# Swapping residues in a minibinder against holo-[acyl-carrier-protein] synthase

The target is holo-[acyl-carrier-protein] synthase from Pseudomonadota.

Target sequence: MIFGIGTDLVCVARIQSNLDRFGDRFARRILNQEEFKEYQSNKRKPYFLAKRFAAKEAAAKAMGTGFSDGIGMQQISVINNKRGQPRLRFEAKALAFIRAQDIVASHLSISDERDHAIAFVTLEKP

Starting binder, the first parent sequence: SDEELERAMREIERELEEEAKGSRKLRILVRLIMKALKKLRKQLQEAGMSVEEIKKILREEVADAKELMREVARSS

Every structure and every binding effect described here is computed, and none has been measured.

## A36K, K42E and E46Y

What is the expected effect on binding of making A36K, K42E and E46Y together in the binder's second helix?

They are expected to diminish binding, by a large margin, so the parent sequence stays. In the parent, Ala36 bonds through its backbone to the target's Ser109 and rests against Phe120, Glu46 forms a salt bridge with Arg83, and Lys42 touches nothing steadily. The variant has no dependable predicted placement, so its new contacts can't be read. A long, charged lysine may sit poorly beside Phe120, but the three swaps can't be told apart.

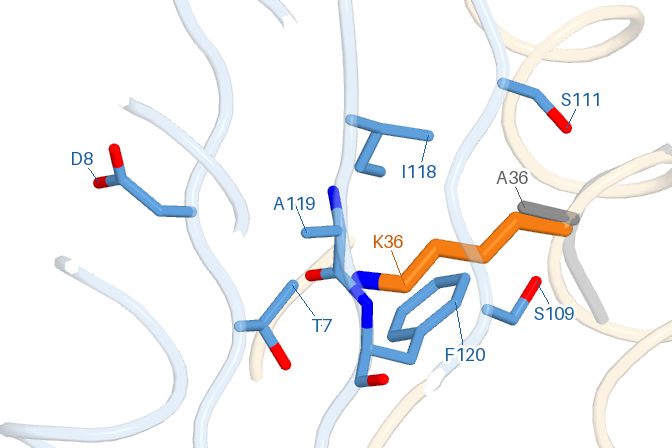
A36K laid onto the parent's pose, with the old side chain in gray, the new one in orange, and target residues including Ser109 and Phe120 in blue. These views use one predicted model apiece and draw its polar contacts as dashes; the text counts only contacts that most of the models share.

## Q43W, A47Y and E61I

Does the variant with Q43W and A47Y in helix 2 and E61I in helix 3 lose or gain affinity relative to the parent sequence?

It is predicted to lose affinity, and the parent is kept. Gln43 packs against the target's Arg87 and His107 and its side chain bonds to the backbone of Leu108; Trp43 covers Gln85, Pro86, Leu108 and Ser109 instead. Tyr47 adds packing on Ala105, His107 and Glu124, plus a hydrogen bond to Glu124, where Ala47 made only slight contact with His107. Ile61 still meets Ile5 and Phe120 but, being apolar, gives up Glu61's hydrogen bond to Thr7. Elsewhere, Lys35 loses its salt bridge with Glu113. Perhaps the added bulk doesn't repay these lost polar contacts, though no single swap can be blamed.

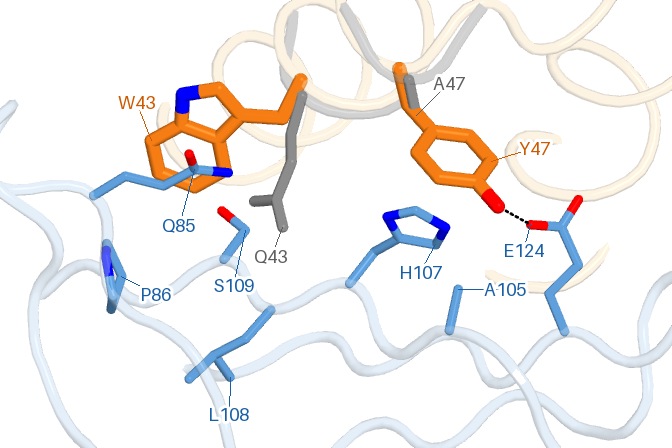
Q43W and A47Y beside target residues Gln85, Pro86, Ala105, His107, Leu108, Ser109 and Glu124.

## L32H

Would the L32H variant be a stronger or a weaker candidate for binding the target?

Much weaker, by prediction; the parent sequence is unchanged. Leu32, in helix 2, nestles among the target's Ser111, Asp112, Glu113, His116, Ala117 and Ile118. With histidine there, the model finds no reliable pose. A likely reason is that histidine, a more polar side chain, replaces leucine's greasy contact poorly.

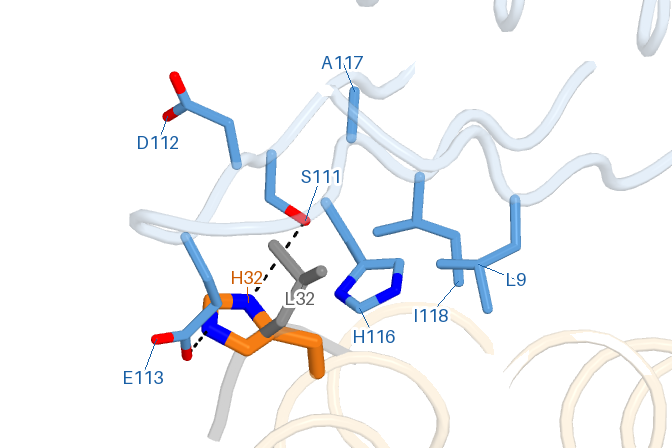
L32H, with target residues Leu9, Ser111, Asp112, Glu113, His116, Ala117 and Ile118.

## L29R

Does the L29R variant retain less affinity for the target than the parent sequence?

Yes, it is predicted to retain far less, and it is not carried forward. Leu29 lies in helix 2, three positions before Leu32, and rests against the target's Leu9 and His116. The arginine variant yields no trustworthy placement. Arginine's charge is probably a poor partner for Leu9, which offers only an apolar side chain.

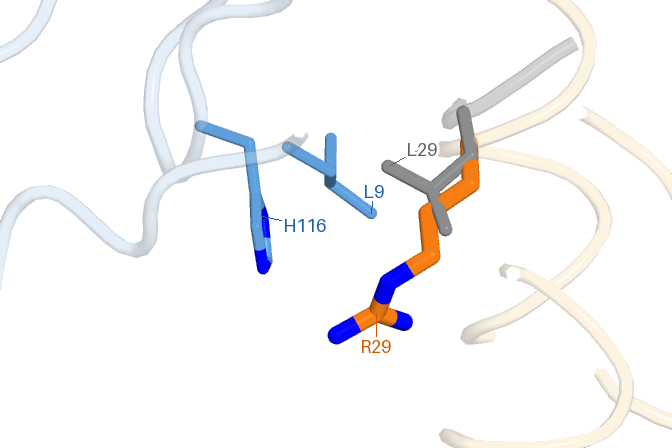
L29R near target residues Leu9 and His116.

## L44V

Does L44V weaken or strengthen the grip of this binder on the target?

It is predicted to weaken it greatly, so the parent stays. Leu44, towards the end of helix 2, has one listed contact, packing against the target's His107. Valine is also apolar but shorter, and may reach His107 less well. Even so, one lost contact hardly explains so large a fall, and the variant's pose is too uncertain to show more.

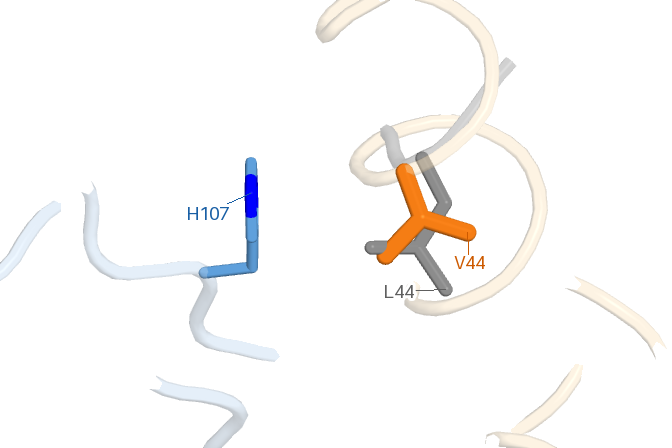
L44V laid onto the parent's pose, beside the target's His107.

## E60L

Does E60L hurt the binder's binding?

No, it is predicted to help, and E60L joins the parent sequence. Position 60, in helix 3, faces the target's Ile5, and both glutamate and leucine pack there. Leucine is the more natural neighbour for isoleucine, since it brings no charge to an apolar contact. That probably outweighs the hydrogen bond that nearby Asp64 loses to Thr7.

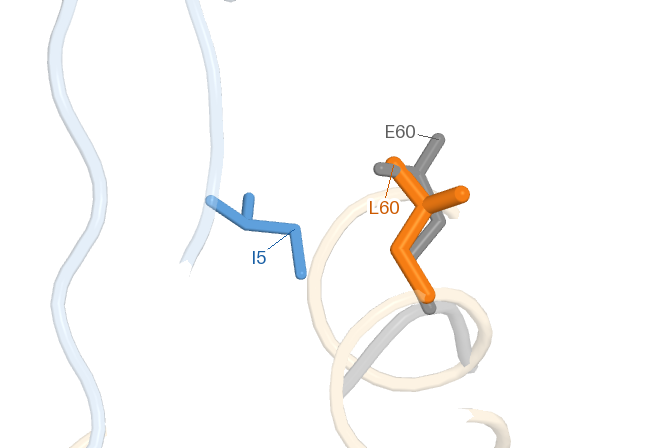
E60L beside the target's Ile5.

## E61H, D64G and L68E

With leucine now at position 60, what is the expected effect on binding of adding E61H, D64G and L68E, all in helix 3?

They are expected to enhance binding, and all three enter the parent sequence. Glu61 packed on the target's Ile5 and Phe120 and bonded to Thr7; His61 keeps all that and adds packing on Val121 and a hydrogen bond to Thr122. Gly64 gives up most of Asp64's contact with Thr7. Glu68 drops Leu68's packing on Thr7 and Asp8 but keeps Leu9 and gains a salt bridge with Lys61, despite lying near the like-charged Asp8. The new polar contacts may drive the gain, but the trial doesn't show which swap matters.

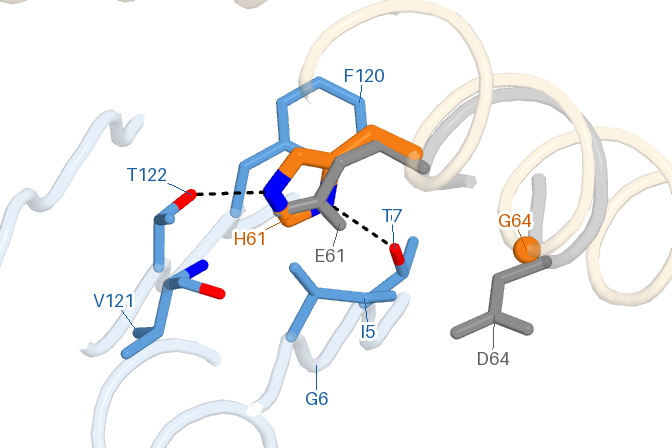
E61H and D64G, with target residues Ile5, Gly6, Thr7, Phe120, Val121 and Thr122.

## Q43E

Does the Q43E variant lose or gain affinity relative to the parent sequence?

Neither, by prediction: the two come out about equal, and the parent keeps Gln43. Glutamate still packs against the target's His107. It loses the side-chain bond to Leu108's backbone and gains a salt bridge with Arg87, as its negative charge allows. One polar contact seems to pay for the other.

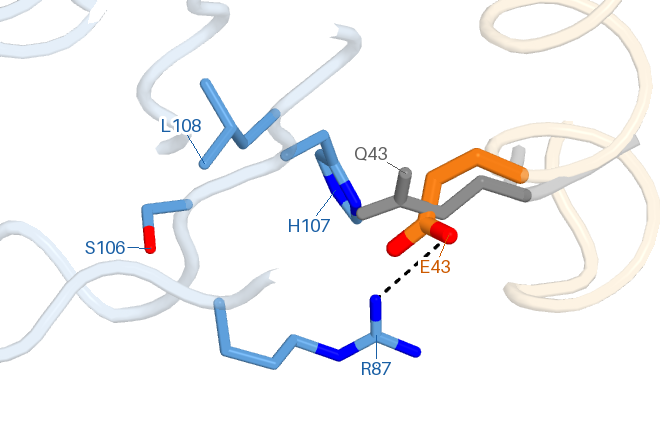
Q43E near target residues Arg87, Ser106, His107 and Leu108.

## L44R

Would the L44R variant be a stronger or a weaker candidate for binding the target?

Weaker, it seems from the prediction, and Leu44 remains. Arg44 still packs on the target's His107 and adds a hydrogen bond to it, so the local contacts look richer. Around it, however, Gln43 loses its packing on His107 and Met49 its packing on Glu124. An apolar side chain may simply suit this spot better than a charged one, but the contacts don't settle it.

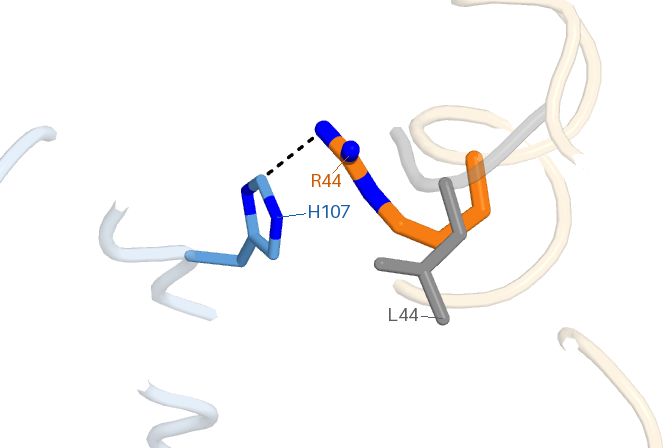
L44R beside the target's His107.

## L32A, L37E and H61Q

Does the variant carrying L32A and L37E in helix 2 and H61Q in helix 3 retain less affinity than the parent sequence?

Yes, it is predicted to retain less, and none of the three is kept. Ala32 packs only on the target's Glu113, losing Ser111, Asp112, His116 and Ile118, though its backbone now bonds to Ser111. Glu37 still rests on Phe120, as Leu37 did. Gln61 keeps the bonds to Thr7 and Thr122 and exchanges packing on Val121 for a bond to that residue's backbone. Alanine's small size plausibly accounts for the contacts lost at 32, but the overall drop belongs to all three swaps.

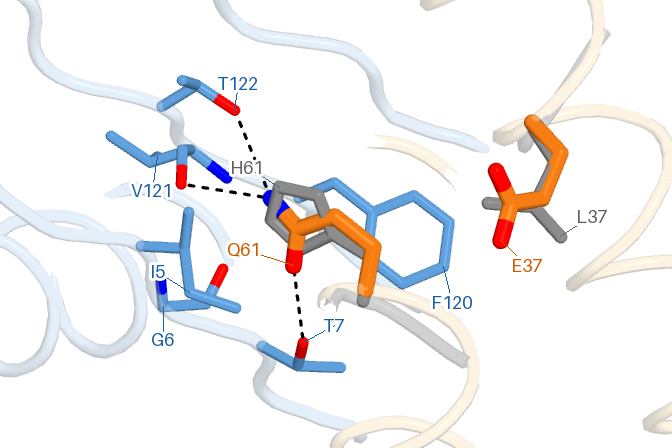
H61Q and L37E, with target residues Ile5, Gly6, Thr7, Phe120, Val121 and Thr122.

## E53L

Does E53L weaken or strengthen the grip of this binder on the target?

Neither: the predicted grip is essentially unchanged, and the parent sequence stands. Glu53, near the start of helix 3, has no steady contact with the target, while Leu53 packs against Ile2. The apolar pairing is sensible, yet one added contact here seems to be worth little.

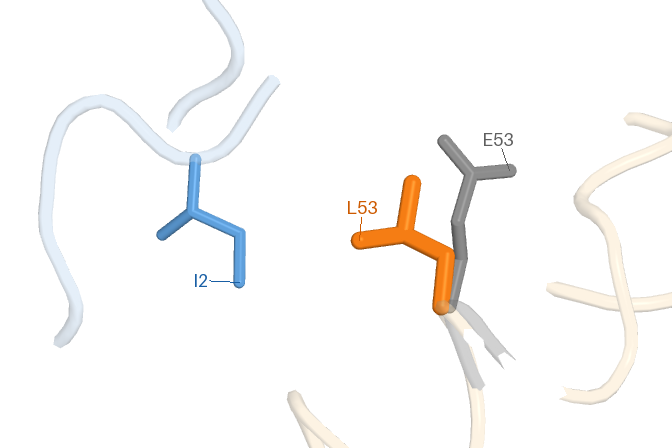
E53L near the target's Ile2.

## L29H, L40S and L60I

Does combining L29H and L40S in helix 2 with L60I in helix 3 hurt the binder's binding?

Yes, it is predicted to hurt binding badly, and the parent is retained. His29 still packs on the target's Leu9 and His116, and even adds a hydrogen bond to His116. Ser40 keeps only a faint touch on Ser109, where Leu40 also brushed His107, Phe120 and Thr122. Ile60 holds on to Ile5. Further off, Lys56 loses Ile2 and His61 loses Val121. Two leucines becoming polar may be costly, but the contacts don't account for the size of the fall.

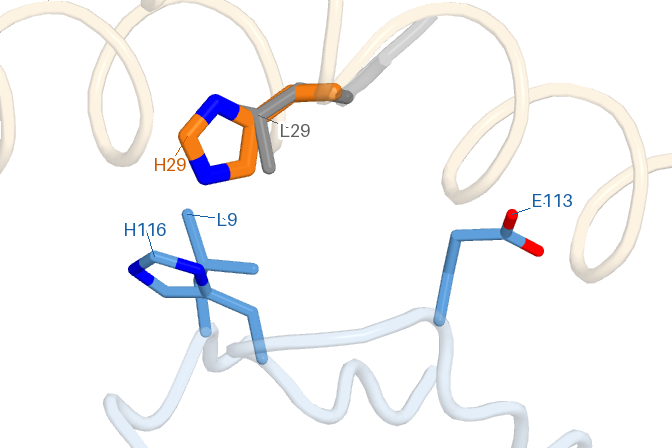
L29H near target residues Leu9, Glu113 and His116.

## L29I

What is the expected effect of L29I alone on binding?

It is expected to have almost no effect, so Leu29 stays. Isoleucine, as apolar as leucine and the same size, keeps the packing on the target's Leu9 and His116. That similarity is the likely reason for the tie.

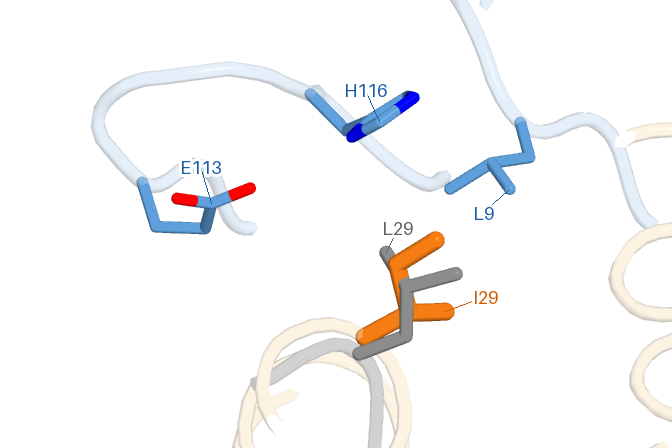
L29I near target residues Leu9, Glu113 and His116.

## L32Y, A36Q and G64Y

Does the variant with L32Y and A36Q in helix 2 and G64Y in helix 3 lose or gain affinity relative to the parent sequence?

It is predicted to lose a great deal, and the parent is unchanged. Tyr32 keeps only Glu113 of the target residues Leu32 packed against. Gln36 retains the backbone bond to Ser109 and the packing on Phe120, and its side chain adds bonds to Ser109 and Ser111. Tyr64 gains packing on Ile5, Gly6 and Thr7. Tyrosine's bulk may not fit where Leu32 sat, and the new contacts elsewhere don't make up for it; still, the swaps came together.

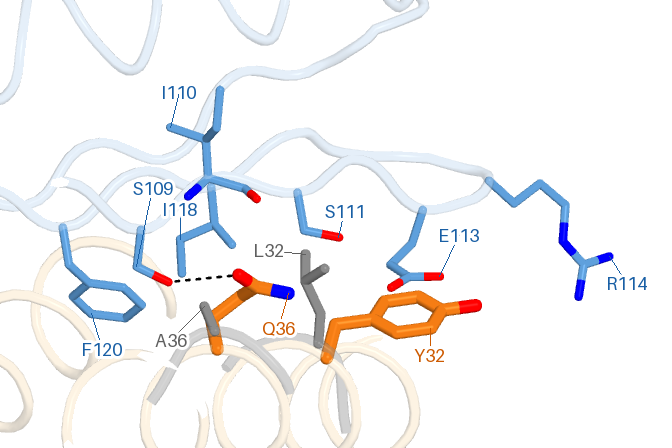
A36Q and L32Y, with target residues Ser109, Ile110, Ser111, Glu113, Arg114, Ile118 and Phe120.

## L32Q, L37M and I57L

Would a variant with L32Q and L37M in helix 2 and I57L in helix 3 be a stronger or a weaker candidate?

Far weaker, by prediction, and it is set aside. Gln32 keeps Glu113, His116 and Ile118 of the target and bonds to His116's backbone, but loses Ser111 and Asp112. Met37 still packs on Phe120, and Leu57 on Ile2 and Thr122, just as their predecessors did. Suspicion falls on the polar glutamine replacing a greasy leucine, though this trial can't prove it.

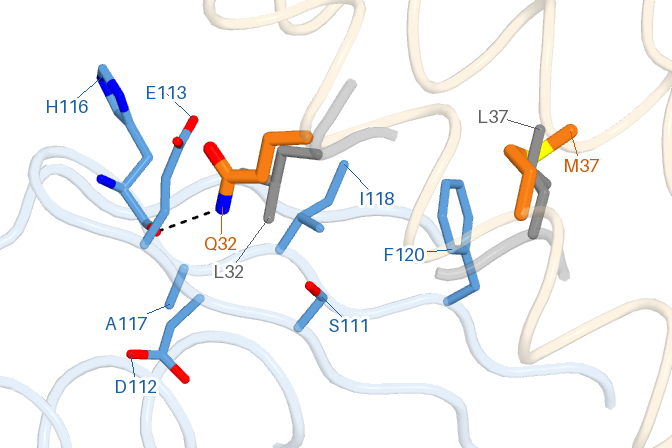
L32Q and L37M, with target residues Ser111, Asp112, Glu113, His116, Ala117, Ile118 and Phe120.

## I28R

Does the I28R variant retain less affinity for the target than the parent sequence?

No, it is predicted to retain about the same, and Ile28 stays in the parent. At this early position in helix 2, isoleucine packs on the target's Glu113. Arginine makes a salt bridge with Glu113 instead and packs on Arg114, whose like charge sits close by. Attraction and repulsion may roughly cancel.

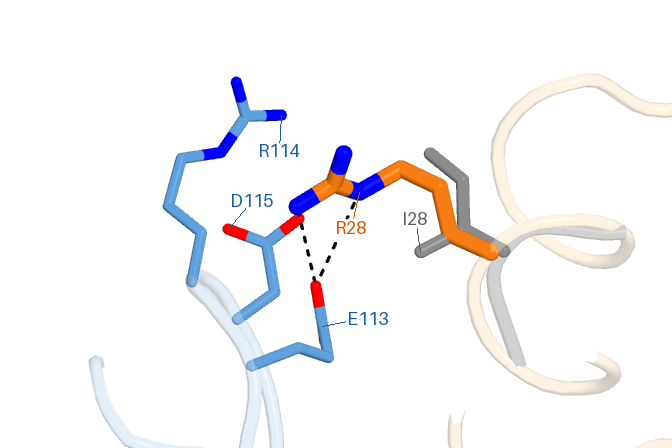
I28R near target residues Glu113, Arg114 and Asp115.

## I28M, L40A and A65K

Do I28M and L40A in helix 2, together with A65K in helix 3, weaken or strengthen the binder's grip on the target?

They are predicted to weaken it severely, so the parent sequence stands. Met28 and Ala40 make only glancing contact, with Glu113 and with Ser109 and Phe120 respectively. Lys65 leaves Phe120, where Ala65 packed, for Thr7 and Ile118. Glu68 also loses its salt bridge with Lys61. A long, charged lysine may be a poor stand-in for a small alanine here, but its share of the loss is unknown.

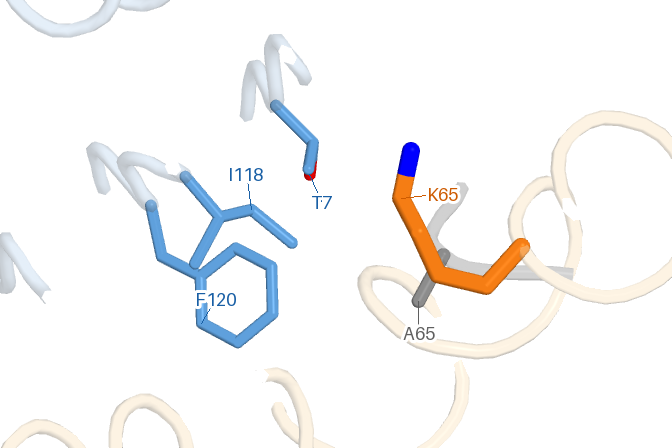
A65K near target residues Thr7, Ile118 and Phe120.

## The final design

Which sequence is best overall? It is the one carrying E60L, E61H, D64G and L68E, predicted to bind far better than the starting binder.

Final binder: SDEELERAMREIERELEEEAKGSRKLRILVRLIMKALKKLRKQLQEAGMSVEEIKKILRLHVAGAKEEMREVARSS

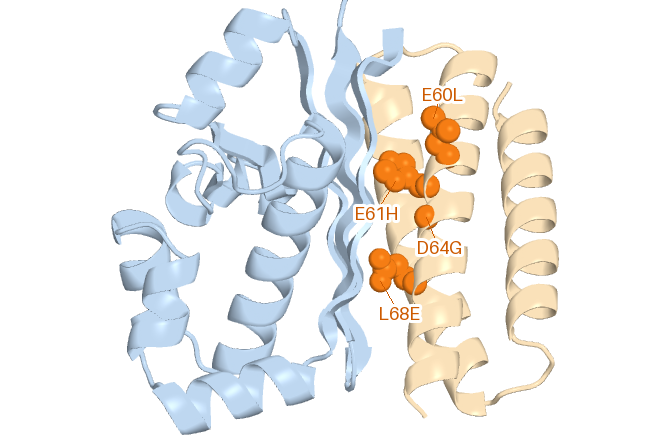
The whole final complex, target in pale blue and binder in pale orange, with the side chains that differ from the start shown as orange spheres.

## What does this target want from a binder?

The predictions favor an apolar core on helix 2. Leucine at 32, set among Ser111, Asp112, Glu113, His116 and Ile118, is the clearest case: histidine alone is predicted to be ruinous, and alanine, tyrosine and glutamine each appear in losing combinations. Position 29, against Leu9 and His116, accepts leucine or isoleucine but not arginine. Position 44 favors leucine over both valine and arginine, for reasons the contacts leave unclear.

On helix 3, leucine at 60 suits Ile5, the one gain traced to a single swap. Histidine at 61, glycine at 64 and glutamate at 68 help as a group, with bonds to Thr7 and Thr122 and a salt bridge to Lys61, but their separate worth is untested.

Small alanines at 36 and 65, both beside Phe120, look worth keeping; larger replacements there appear only in losing combinations. Positions 28, 43 and 53 tolerate the single swaps tried, so they promise little either way.

What should be avoided? Chiefly, charge or polarity in place of the leucines at 29 and 32, and trust in a new contact for its own sake: several variants gain hydrogen bonds and are still predicted to bind worse.